Designing a minibinder against a Bacteroidota phosphohydrolase

The target was a metal-dependent HD superfamily phosphohydrolase from Bacteroidota.

Target sequence: MSTSLQLEFQHIVGQYSTDQNLIQSYWLEIKKQYETAGRYYHNLTHLKNILEELNEIRAEINDWEAILCSVFYHDIIYDARAQDNEEQSAQLAKERLTILQLPESKIELIFNQIIATKQHRKSTNSDINYFLDADLSILGKDWEQYKRYYQNIRKEYAIYPDDVYNHGRKKTLTHFLTFETIFNTPYFKSKYENQARHNIEKELNLLH

Starting binder sequence: MTEHERLTPAERQERAQRLLDEYMAFKARMEREGRPEAASNPKLIENIVFMLTTPDARLMLDAIRAAQRIMAAN

All structures and outcomes here were predicted by a model, and none was measured.

Variant 1. Binder leucine 20 was changed to tyrosine and leucine 52 to glutamine. Both leucines rested against target Tyr160, and the backbone of Leu52 hydrogen-bonded to target Gln83. The variant ranked worse than the start and had no reliable pose. Either polar replacement may have disturbed the hydrophobic packing around Tyr160.

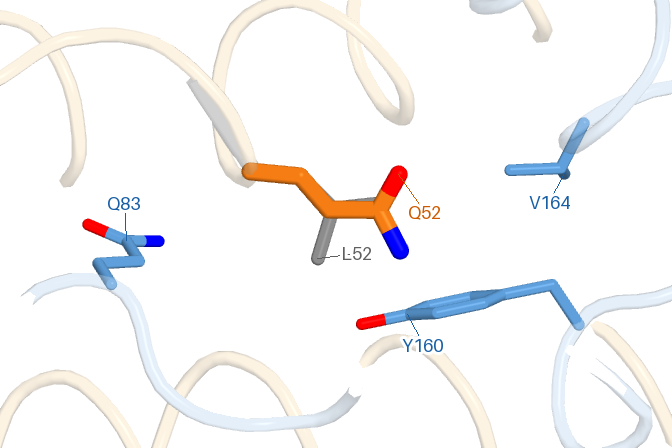
Binder leucine 52 (old side chain, gray) to glutamine (new, orange), with target Gln83, Tyr160 and Val164 (blue). Each close-up shows one of several predicted models, with close polar atoms joined by dashes; only those that persist from model to model count as bonds in the text.

Variant 2. Binder isoleucine 48, which touched target Val164, went to tryptophan, as did threonine 54, a loop residue grazing target Gln83. The calculation disfavored the pair and could not place the binder with confidence. One or both rings may have been too bulky.

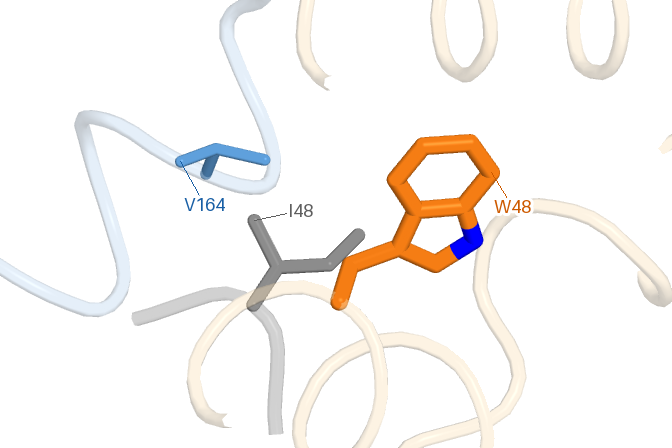
Binder isoleucine 48 to tryptophan, with target Val164.

Variant 3. In the binder's third helix, isoleucine 45 went to tyrosine and methionine 51 to leucine. Ile45 lay against Asp163, Val164 and His167 on a target helix, while Met51 only brushed target Gln83. The modelled interaction got weaker, and no dependable pose emerged. A poor fit for tyrosine was plausible, though it was not tested alone.

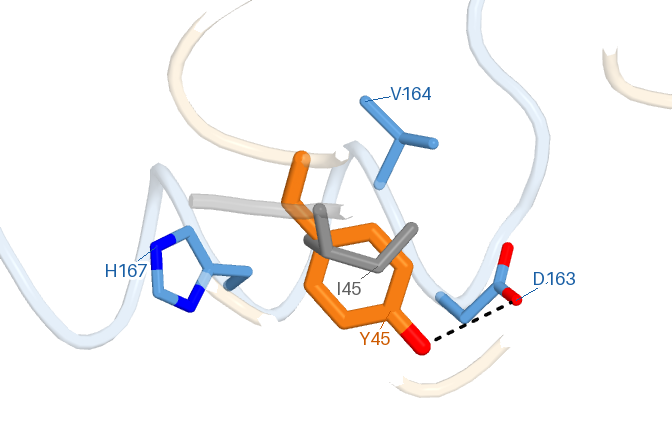
Binder isoleucine 45 to tyrosine, with target Asp163, Val164 and His167.

Variant 4. Binder glutamine 13, which leaned on target Arg81, was changed to arginine, and serine 40, which hydrogen-bonded to target Asp163, to threonine. The ranking was essentially unchanged, so the start remained the running best. Arg13 still touched Arg81 but brought two positive charges together. Thr40 hardly reached Asp163, which instead gained a hydrogen bond from binder Tyr23 and a salt bridge with binder Lys27. Gains and losses may have cancelled.

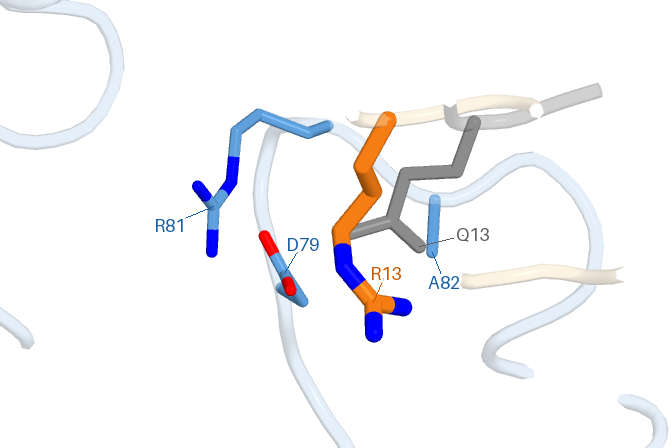
Binder glutamine 13 to arginine, with target Asp79, Arg81 and Ala82.

Variant 5. Binder glutamine 17, in faint contact with target Arg81, went to tyrosine, and serine 40, the partner of target Asp163, to histidine. This combination ranked worse, and its placement was uncertain. Histidine may have been too large to reproduce serine's hydrogen bond, but the tyrosine could also have been responsible.

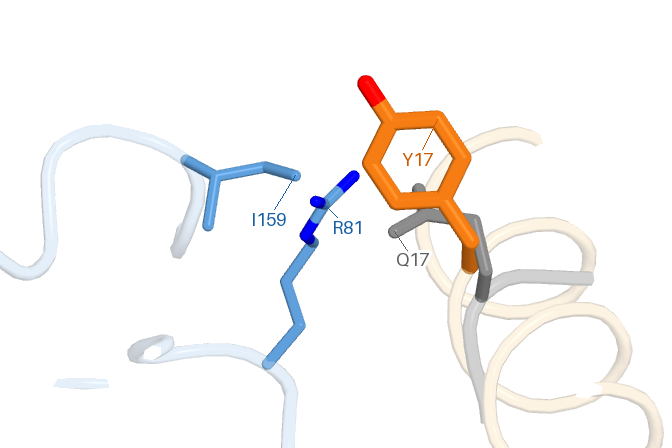
Binder glutamine 17 to tyrosine, with target Arg81 and Ile159.

Variant 6. Methionine 24, which sat on the binder's first helix against target Pro161, was changed to lysine. The modelled interaction got stronger, making this the running best. Lys24 kept the proline contact and hydrogen-bonded to the backbone of target Ile159, while binder Tyr23 gained a hydrogen bond to target Asp163 and contact with Val164. Lysine probably suited this loop because its carbon chain could pack like methionine while its amino group reached a backbone carbonyl.

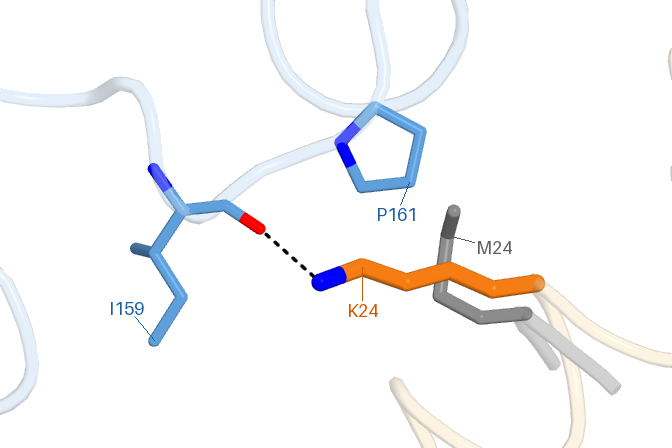
Binder methionine 24 to lysine, with target Ile159 and Pro161.

Variant 7. Binder leucine 52, the neighbor of target Gln83 and Tyr160, went to phenylalanine. The variant ranked far worse than the running best, with no trustworthy pose. Both side chains are hydrophobic, which suggested that leucine's size and branched shape mattered too.

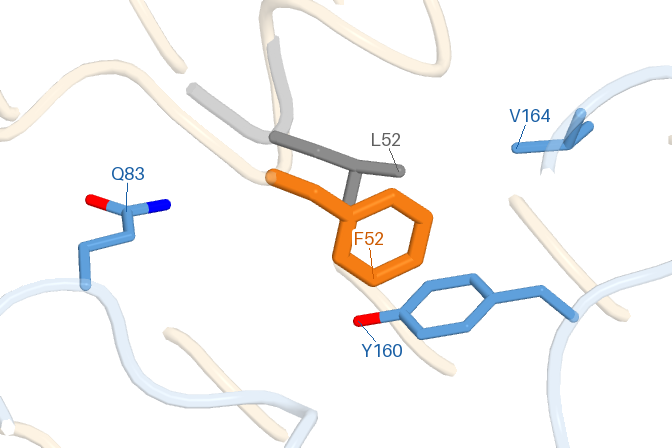
Binder leucine 52 to phenylalanine, with target Gln83, Tyr160 and Val164.

Variant 8. Binder glutamine 17, which skimmed target Arg81 and Ile159, was changed to phenylalanine, and glutamate 22, which had no lasting target contact, to glutamine. The calculation favored the pair, and both were carried forward. Phe17 settled against target Arg81, Ile159 and Tyr160, although binder Arg12 lost its hydrogen bond to target Gln83. Gln22 stayed off the interface. A ring spanning two target loops was a likely explanation, but neither replacement was isolated.

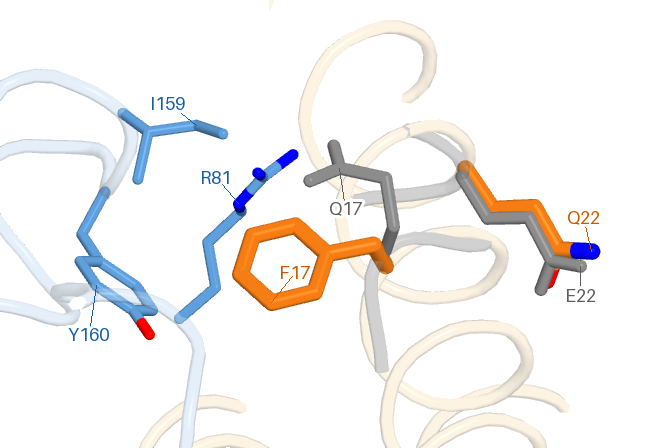
Binder glutamine 17 to phenylalanine and glutamate 22 to glutamine, with target Arg81, Ile159 and Tyr160.

Variant 9. Binder serine 40, bonded to target Asp163, went to threonine, and leucine 52, beside target Gln83 and Tyr160, to alanine. The modelled interaction got much weaker. Ala52 kept both contacts, but Thr40 lost its hydrogen bond and binder Phe17 lost contact with Tyr160. Gains elsewhere, including a salt bridge from binder Lys27 to Asp163, did not compensate. Since Thr40 had appeared in a neutral variant, suspicion fell on alanine, which buries much less surface than leucine.

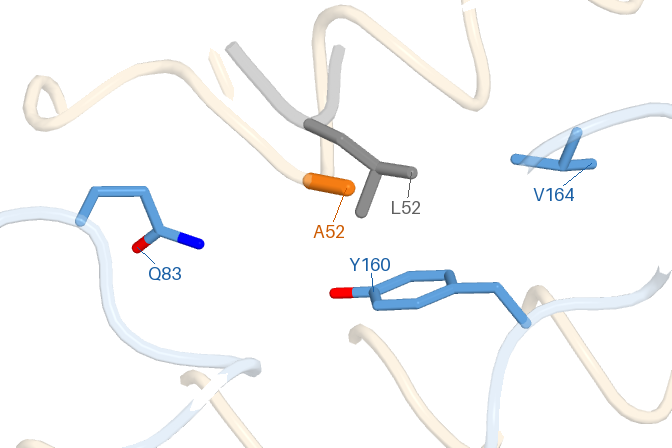
Binder leucine 52 to alanine, with target Gln83, Tyr160 and Val164.

Variant 10. Binder isoleucine 45, on target Asp163, Val164 and His167, was changed to valine, and leucine 52, on target Gln83 and Tyr160, to threonine. The calculation heavily disfavored the result and found no convincing pose. Shortening two packing side chains at once probably removed too much hydrophobic surface.

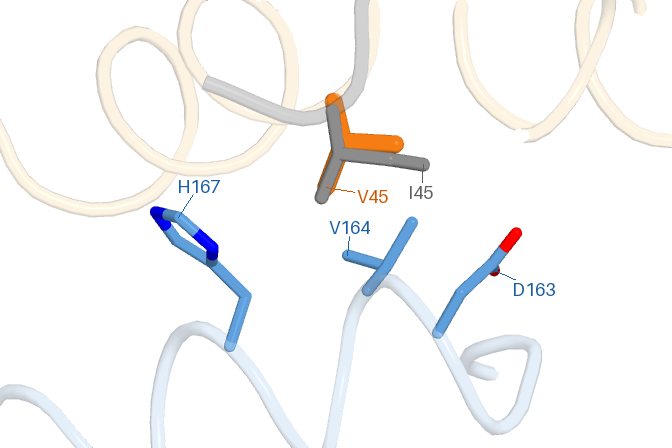
Binder isoleucine 45 to valine, with target Asp163, Val164 and His167.

Variant 11. Binder methionine 51, which just reached target Gln83, went to alanine, and leucine 59, off the interface in the fourth helix, to glutamate. The variant ranked better and became the running best. Neither new residue touched the target consistently, so the contacts did not explain the gain.

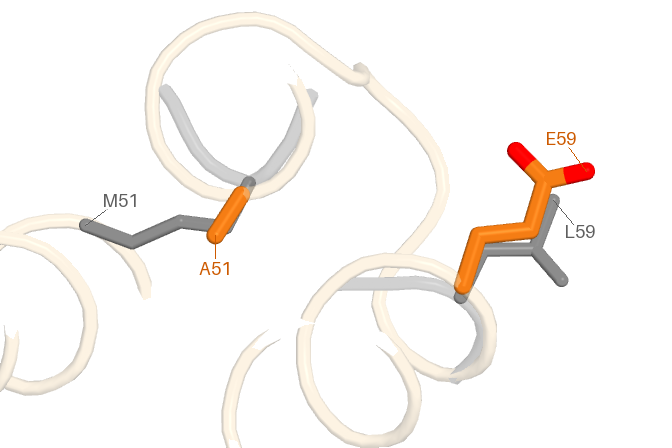
Binder methionine 51 to alanine and leucine 59 to glutamate, with no target residue near enough to show.

Variant 12. Alanine 39, in the binder's second helix and marginally touching target Asp163, was changed to lysine. The modelled interaction got weaker. Lys39 found no stable target partner. Binder Tyr23 and Lys27 engaged Asp163, but binder Ser40 lost its hydrogen bond there, and binder Ile45 lost contact with target Val164. The longer side chain may have nudged the binder out of register.

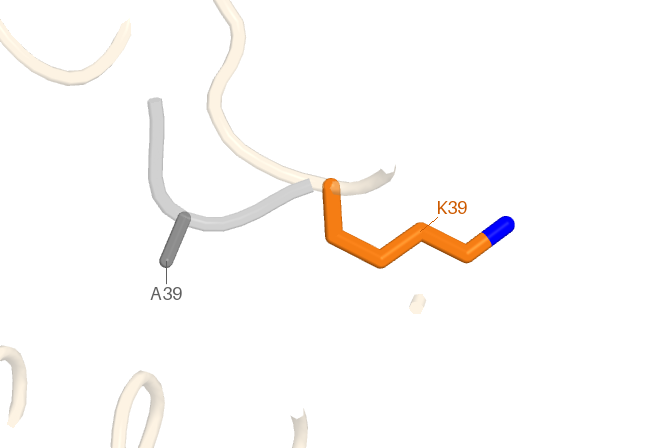
Binder alanine 39 to lysine, with no target residue near enough to show.

Variant 13. Binder lysine 24, which touched target Pro161 and bonded to the Ile159 backbone, went back to methionine. The reversal ranked worse, so lysine stayed. Methionine retained only the proline contact, supporting the idea that the hydrogen bond was lysine's advantage.

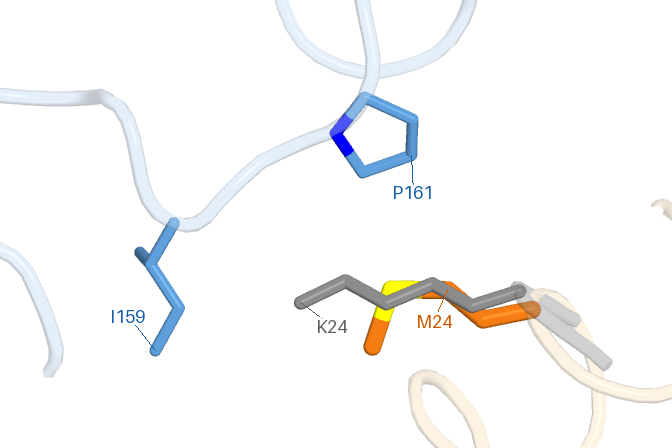
Binder lysine 24 to methionine, with target Ile159 and Pro161.

Variant 14. Binder phenylalanine 17, nestled against target Arg81, Ile159 and Tyr160, was changed to histidine, and alanine 66, off the interface, to glutamate. The pair was favored by the calculation and joined the running best. His17 still lay against Arg81 and Tyr160, and now hydrogen-bonded to the Arg81 backbone and to Tyr160. Binder Gln13 gained contact with target Ala82, while Glu66 had no steady target partner. Histidine may have helped by combining a flat ring with polar atoms, though Glu66 could have contributed.

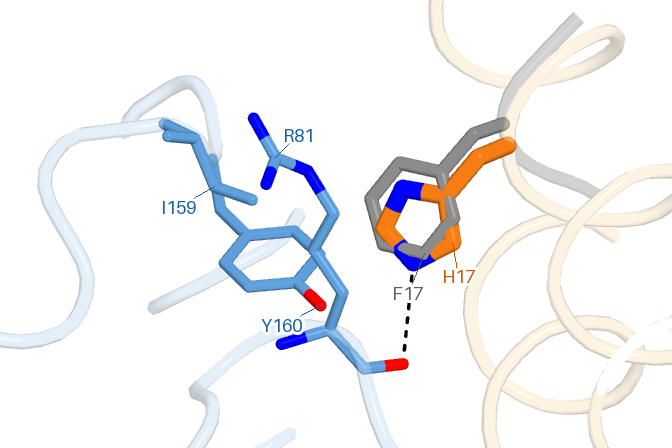
Binder phenylalanine 17 to histidine, with target Arg81, Ile159 and Tyr160.

Variant 15. Binder leucine 20, against target Tyr160 and Val164, went to threonine, and lysine 24, against target Ile159 and Pro161, to methionine. The variant ranked far worse and could not be positioned reliably. Methionine alone had caused a milder setback earlier, so the small, polar threonine probably added to the loss.

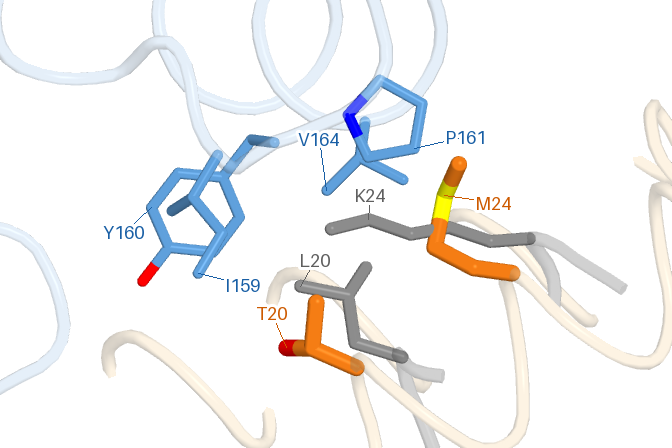
Binder leucine 20 to threonine and lysine 24 to methionine, with target Ile159, Tyr160, Pro161 and Val164.

The best design overall was variant 14, which ranked far better than the start and had a confidently predicted interface. Its replacements were His17, Gln22, Lys24, Ala51, Glu59 and Glu66.

Final binder sequence: MTEHERLTPAERQERAHRLLDQYKAFKARMEREGRPEAASNPKLIENIVFALTTPDAREMLDAIREAQRIMAAN

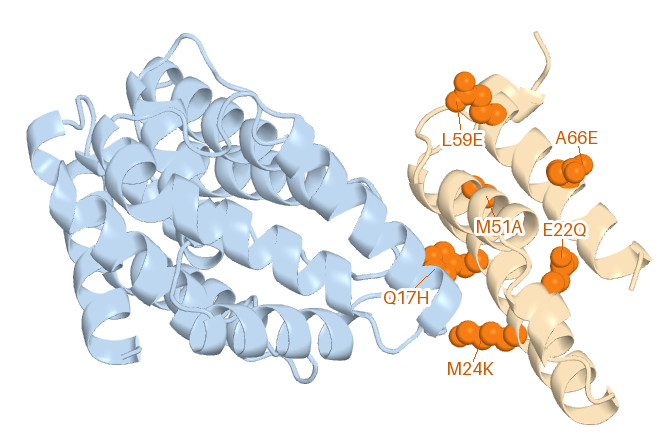
The final complex, with the target pale blue, the binder pale orange and side chains that differ from the start as orange spheres.

Against this target, the predictions favored a hydrophobic center in which binder Leu20, Tyr23, Ile45, Ile48, Val49 and Leu52 covered target Tyr160, Pro161, Val164 and His167. Leucine at 52 had the best support, since every variant replacing it ranked worse. Larger rings at 20, 45 and 48 and smaller side chains at 20 and 45 were also disfavored, though only ever tested alongside another replacement.

Around that center, the favored binder residues offered hydrogen bonds: lysine at 24 to the target's Ile159 backbone, histidine at 17 to its Arg81 backbone and Tyr160, serine at 40 to its Asp163, and the backbone at 52 and 54 to its Gln83. The predictions argued for adding such polar contacts at the rim, while avoiding lysine at 39, methionine at 24 and changes in the size or shape of the central side chains.